Q: A phenylalanine sits on a strand of the target, flanked by another phenylalanine and an arginine. What protein is this, and how is a binder to it judged?

A: It is a small ubiquitin-related modifier from asterids, and the binder is a nanobody. Every structure and verdict here is computed, with no experiment behind it.

Q: These are the sequences, numbered straight along each chain rather than by an antibody scheme.

Target: MDVCCLQDGNELFFRIRRSTQLKKLMGAYCDRQSMELNSVAFLFDGRRLRAEQTPHELEMEDGDEIDAMLHQTGGASA

Starting nanobody: QVQLVESGGGLVQPGGSLRLSCAASGFTLSNLVASWVRQAPGEGFEWVSSIDRRGGTEDGDSAKGRFTTSRDDAKNTLYLQMSNLQPEDTGVYYCATSEDEDILPLGASWGQGTQVTVSS

The first candidate changes the nanobody's Gly56 to Arg in CDR2 and Glu99 to Asp in CDR3. What happens?

A: The starting design has no reliable placement on the target, so neither residue has a known partner. Predicted binding is about the same. The pose remains uncertain, and neither mutation is kept.

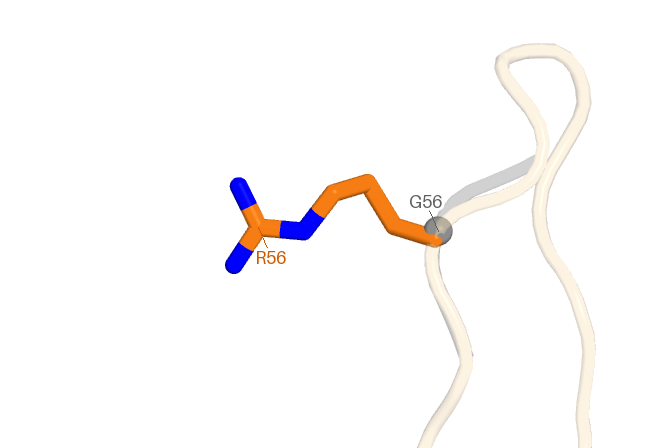
Gly56 to Arg, with no target residue near enough to draw; close-ups show old side chains in gray, new ones in orange and target residues in blue. These views use one predicted model apiece and draw its polar contacts as dashes; the text goes by what most predictions agree on, which may be fewer bonds.

Q: What about Leu104 to Ile and Pro105 to Phe, in CDR3?

A: These also start without known contacts. The candidate is predicted to bind better and becomes the best design so far. Ile104 rests against target Arg15, their backbones hydrogen bonded, while Phe105 meets target Phe14 and Arg32. Replacing proline frees a backbone NH and isoleucine favors extended chains, so both may help the loop pair with the target's strand.

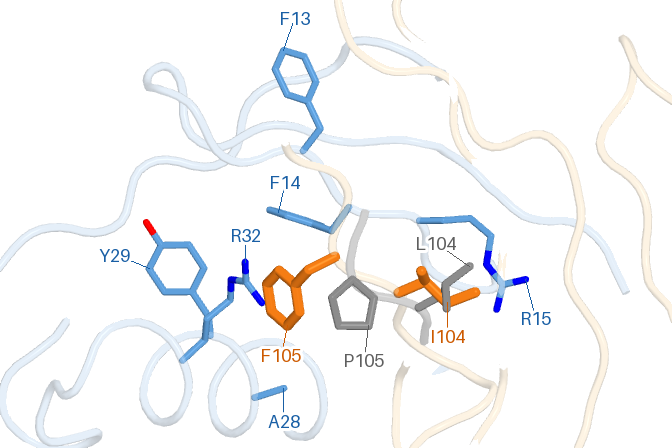
Leu104 to Ile and Pro105 to Phe, near target Phe14, Arg15 and Arg32.

Q: From there, Ser50 to Asn and Phe105 to Leu?

A: Ser50, in CDR2, has no lasting contact; Phe105 lies against target Phe14 and Arg32. A weaker binder is expected, and the pose becomes uncertain. Leucine may fit that surface poorly, though Asn50 could also be responsible.

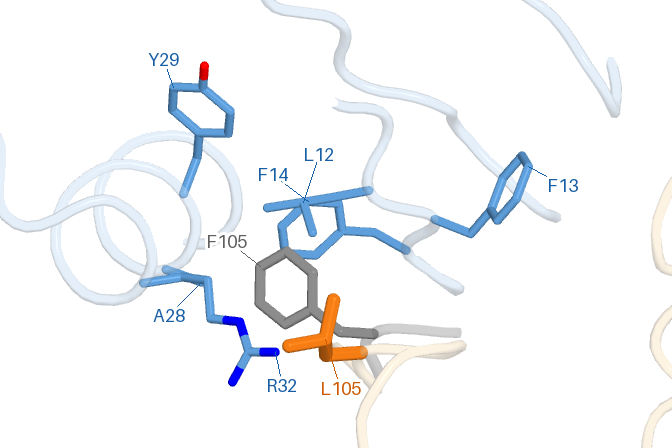
Phe105 to Leu, near target Phe14, Ala28 and Arg32.

Q: Glu101 to Asp, Asp102 to Leu, Ile104 to Asp and Ser109 to Gln?

A: Glu101 grazes target Arg15 and Arg17. Asp102 forms salt bridges with target Arg17 and Lys24, bonds to Arg17's backbone and touches Thr20. Ile104 pairs with target Arg15, and Ser109 hydrogen bonds to target Arg32. This candidate is predicted to bind far worse, with no dependable pose. Removing an acid from a basic patch and putting one at a packing position are both plausible causes.

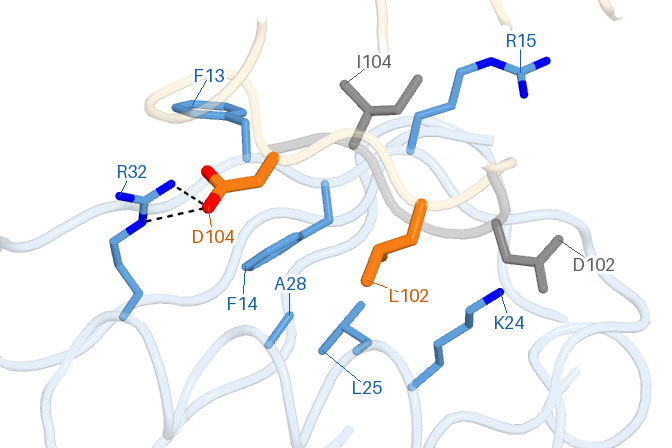
Asp102 to Leu and Ile104 to Asp, near target Arg15 and Lys24.

Q: How do Asp100 to Glu and Leu106 to Lys fare?

A: Asp100 makes a salt bridge with target Lys24. Leu106 covers target Phe13 and Phe14 and bonds to Phe13's backbone. The prediction is a much weaker binder that cannot be placed reliably. A charged lysine probably suits those rings badly, although the longer acid may contribute.

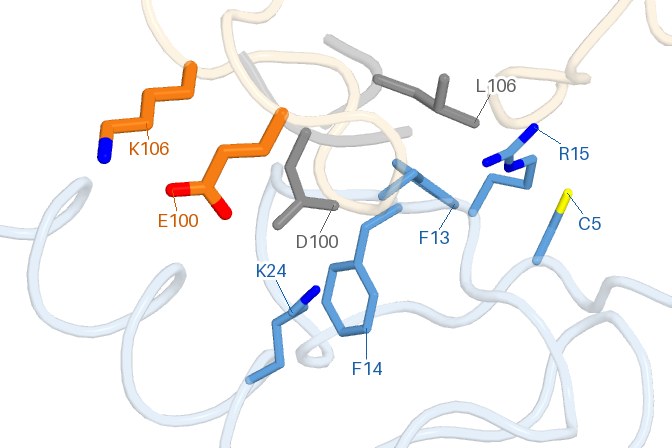
Asp100 to Glu and Leu106 to Lys, laid onto the earlier pose near target Phe13, Phe14 and Lys24.

Q: And Glu101 to Asp with Asp102 to Gly?

A: Glu101 only brushes the target, whereas Asp102 bridges target Arg17 and Lys24. Binding is predicted to be worse, and the pose is unclear. Glycine removes the charge and loosens the loop, which likely matters more than shortening Glu101.

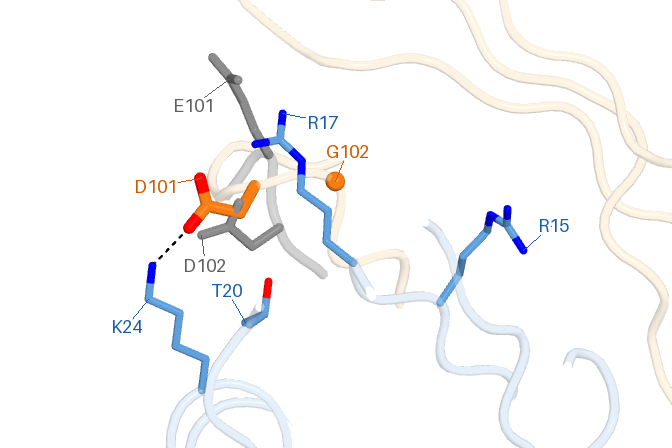
Glu101 to Asp and Asp102 to Gly, near target Arg15, Arg17 and Lys24.

Q: Suppose Phe105 goes to Tyr and Leu106 to Val.

A: Both touch target Phe14; Phe105 also reaches target Arg32, and Leu106 target Phe13. The candidate is expected to be a weaker binder. Tyr105 keeps Phe14 but trades Arg32 for target Ala28. Val106 retains its backbone bond and packing with Phe13 but misses Phe14, suggesting it is too short to cover both rings.

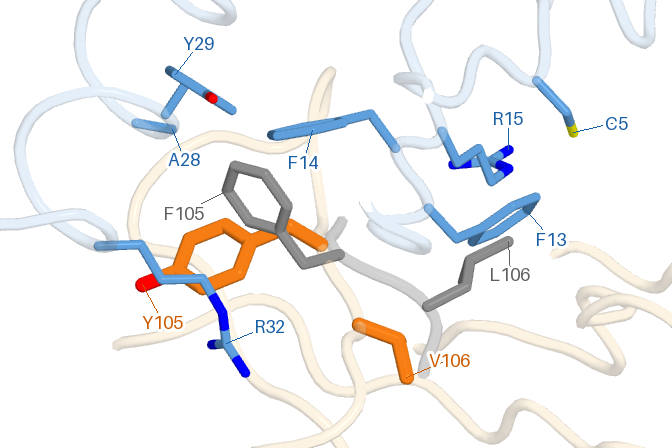
Phe105 to Tyr and Leu106 to Val, near target Phe13, Phe14 and Ala28.

Q: What of Glu58 to Tyr and Ile103 to Gln?

A: Glu58, in CDR2, pairs its charge with target Arg15 and Arg17. Ile103 leans on Lys24 and Leu25 of the target's helix. Predicted binding is far worse, with no trustworthy pose. Losing the salt bridges or placing a polar amide on a greasy patch could each explain it.

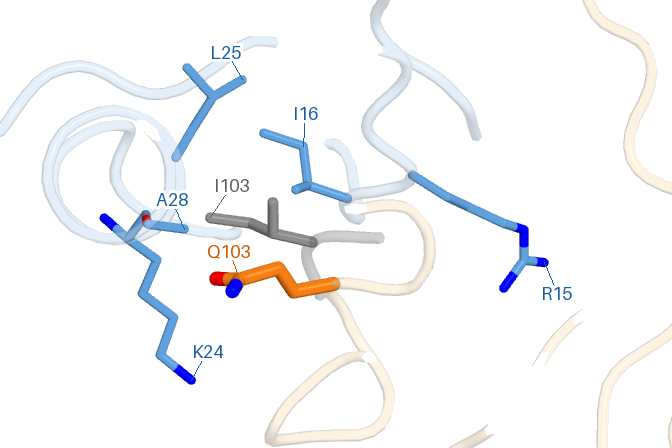
Ile103 to Gln, near target Ile16, Lys24 and Leu25.

Q: Glu58 to Thr, together with Phe105 to Ala?

A: Glu58 holds those same arginines, and Phe105 contacts target Phe14 and Arg32. A much weaker binder is expected, again without a settled pose. Threonine has no charge and alanine little packing surface, so two anchors probably go at once.

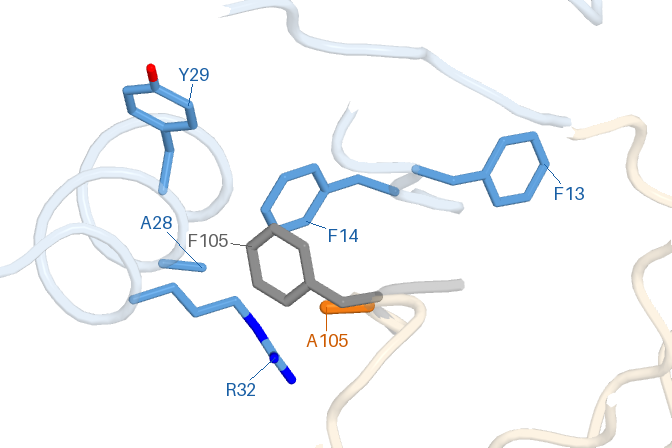
Phe105 to Ala, near target Phe14, Ala28 and Arg32.

Q: How about Asp102 to Glu and Phe105 to Met?

A: Asp102 engages target Arg17, Thr20 and Lys24, and Phe105 target Phe14 and Arg32. This candidate is predicted to bind worse. Glu102 keeps the Lys24 salt bridge and hydrogen bonds to Thr20, but loses both links to Arg17. Met105 keeps its predecessor's partners and adds target Ala28. The acid's length may therefore matter, though methionine's flexibility could also carry a cost.

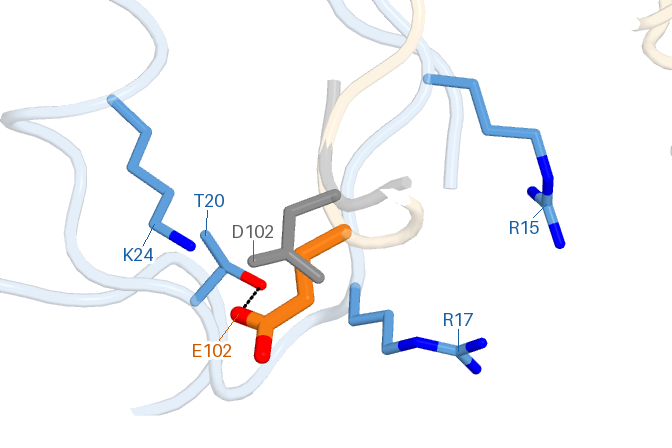
Asp102 to Glu, near target Arg17, Thr20 and Lys24.

Q: Leu32 to Tyr, Gly56 to Arg, Ile104 to Phe and Phe105 to Gly?

A: The nanobody's Leu32, in CDR1, and Gly56 have no steady partners. Ile104 lies along target Arg15, and Phe105 against target Phe14 and Arg32. The result is expected to be a weaker binder. Tyr32 and Arg56 find no partners either. Phe104 keeps Arg15 and, like framework Val37, gains target Phe13. Gly105 makes only a backbone hydrogen bond to target Arg32, and Leu106 slips off Phe14. Uncovering Phe14 is the likely cost.

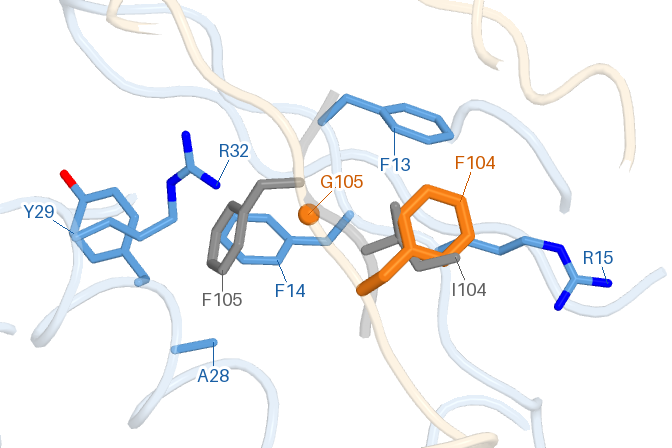
Ile104 to Phe and Phe105 to Gly, near target Phe13, Phe14 and Arg15.

Q: And Leu32 to Tyr with Ala108 to Pro?

A: Neither old residue contacts the target consistently. The candidate is predicted to bind far better and is now the best design so far. Pro108 packs against target Leu12, Gly107 gains a backbone bond with target Phe13, and Thr97 makes a backbone hydrogen bond to target Arg32. Glu58 loses its bridge to target Arg17, and Asp100 its packing against target Lys24. Proline may stiffen the loop and extend the strand pairing. Tyr32 still has no steady contact, but could help indirectly.

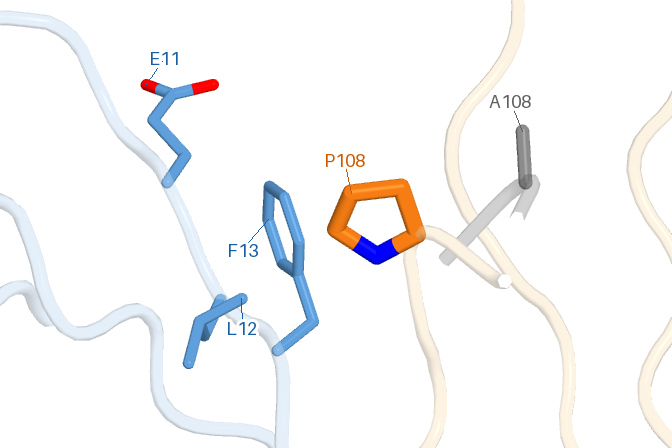
Ala108 to Pro, near target Glu11, Leu12 and Phe13.

Q: On that design, Ile103 to Pro and Phe105 to Gly?

A: Here Ile103 touches target Phe14, Lys24 and Leu25, and Phe105 touches target Leu12, Phe14 and Arg32. Much weaker binding is predicted. Pro103 keeps only Lys24, and Gly105 has just a backbone bond to Arg32. The pose shifts, gaining some contacts with target Phe13 and Arg15 but breaking the backbone bonds from Asp102 and Gly107. The two larger side chains probably help hold the loop in register.

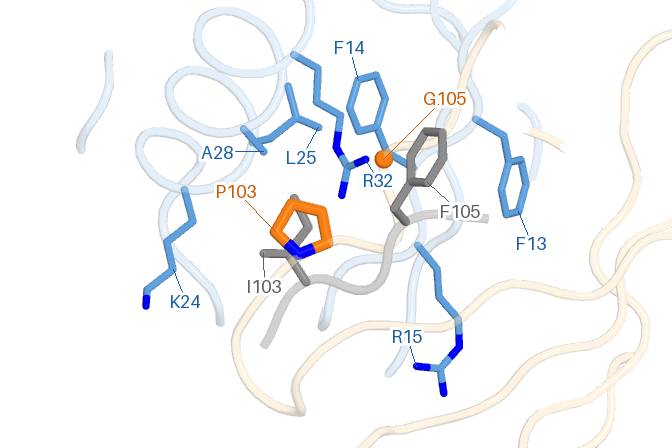
Ile103 to Pro and Phe105 to Gly, near target Phe14, Lys24 and Leu25.

Q: Thr57 to Ile, Ile103 to Leu, Phe105 to Ile and Gly107 to Thr?

A: Thr57 has no steady contact, Ile103 and Phe105 both press on target Phe14, and Gly107 bonds to target Phe13's backbone. A stronger binder is expected, making this the best design so far. Leu103 keeps the old contacts and adds target Ile16, while Ile105 sits against Phe14 and target Ala28. Thr107 takes over target Leu12 from Pro108 and hydrogen bonds to Phe13's backbone and target Arg32. Ile57 makes no lasting contact, but Glu58 bridges both arginines again. Snugger filling between strand and helix may explain the gain, though no single mutation can be credited.

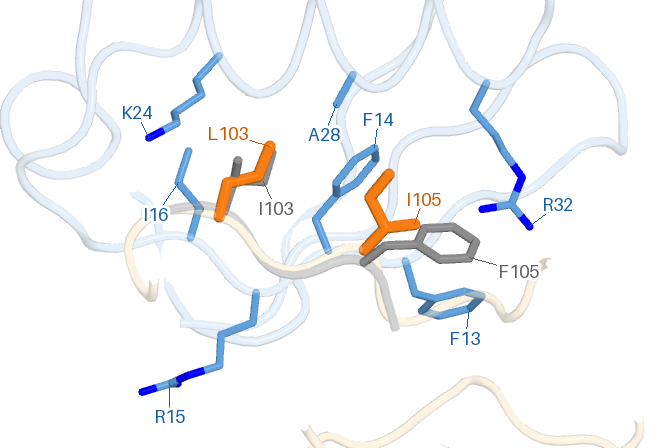
Ile103 to Leu and Phe105 to Ile, near target Phe14, Ile16 and Ala28.

Q: From there, Glu101 to Asp, Ile105 to Phe, Thr107 to Phe and Pro108 to Ala?

A: Glu101 skims target Arg17, and Ile105 meets target Phe14 and Ala28. Thr107 engages target Leu12, Phe13 and Arg32, and Pro108's backbone bonds to that arginine. The candidate is predicted to bind far worse. The pose moves: both new rings lie against Leu12 and Arg32, Ala108 pairs with target Glu11, and Leu106 loses target Phe14 and Arg15. Asp101 stays marginal. Phe105 is tolerated in earlier designs, so crowding by Phe107, its lost hydrogen bonds or the missing proline seem likelier causes.

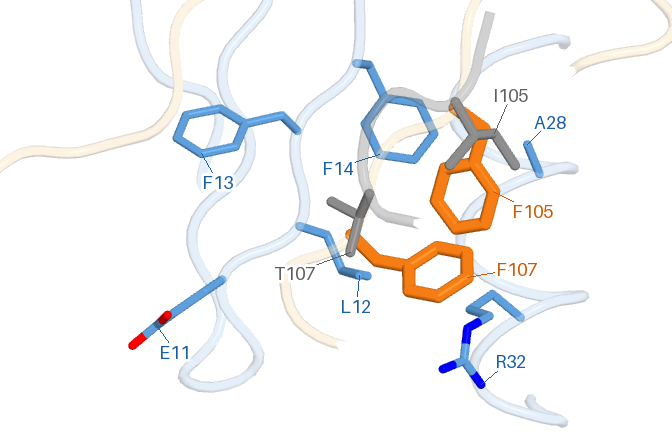
Ile105 to Phe and Thr107 to Phe, near target Leu12, Phe14 and Arg32.

Q: What about Asp100 to Leu and Ile104 to Leu?

A: Asp100 forms a salt bridge with target Lys24, and Ile104 packs against and bonds to target Arg15. This one is expected to be a weaker binder. Leu100 touches Lys24 without pairing its charge, and Leu104 keeps only the backbone bond. Asp102's new hydrogen bond to target Thr20 apparently does not compensate.

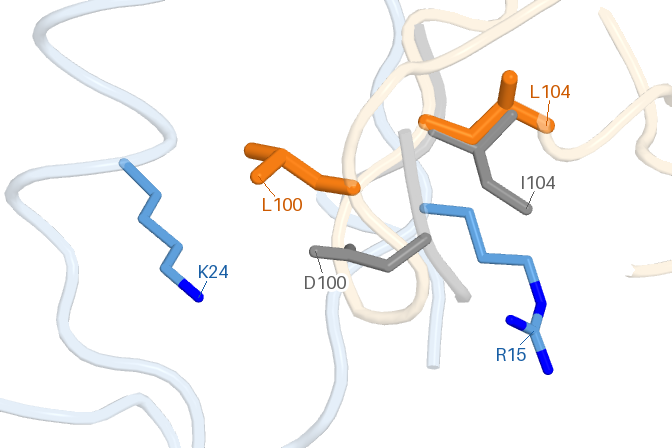
Asp100 to Leu and Ile104 to Leu, near target Arg15 and Lys24.

Q: Which design is best overall?

A: The one carrying Tyr32, Ile57, Leu103, Ile104, Ile105, Thr107 and Pro108. It is predicted to bind far better than the start, with a confidently modelled interface.

Its sequence: QVQLVESGGGLVQPGGSLRLSCAASGFTLSNYVASWVRQAPGEGFEWVSSIDRRGGIEDGDSAKGRFTTSRDDAKNTLYLQMSNLQPEDTGVYYCATSEDEDLIILTPSWGQGTQVTVSS

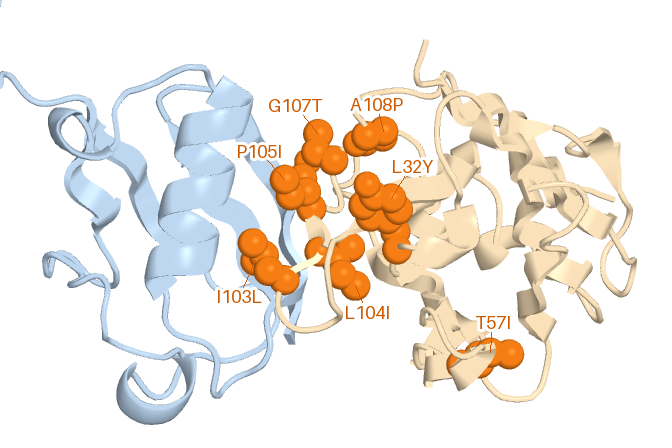
The final complex, with the target pale blue, the nanobody pale orange and side chains differing from the start as orange spheres.

Q: So what does this target want from a binder?

A: The predictions favor a CDR3 running along the target's strand, with backbone bonds from Asp102, Ile104 and Leu106 to target Arg17, Arg15 and Phe13. Hydrophobic Leu103, Ile105 and Leu106 surround target Phe14, while framework Phe45 and Trp47 cover target Phe13 and Arg15. Acids suit the basic rim: Glu58 for target Arg15 and Arg17, and Asp100 and Asp102 for target Lys24. Near target Leu12 and Arg32, the favored pair is a small hydrogen-bonding Thr107 and a rigid Pro108.

Since the mutations come in groups, individual preferences are inferences. With that caveat, the predictions argue against removing those acids, lengthening Asp102, putting polar or charged side chains at 103, 104 or 106, shrinking 105 to alanine or glycine, and crowding 107 with a ring.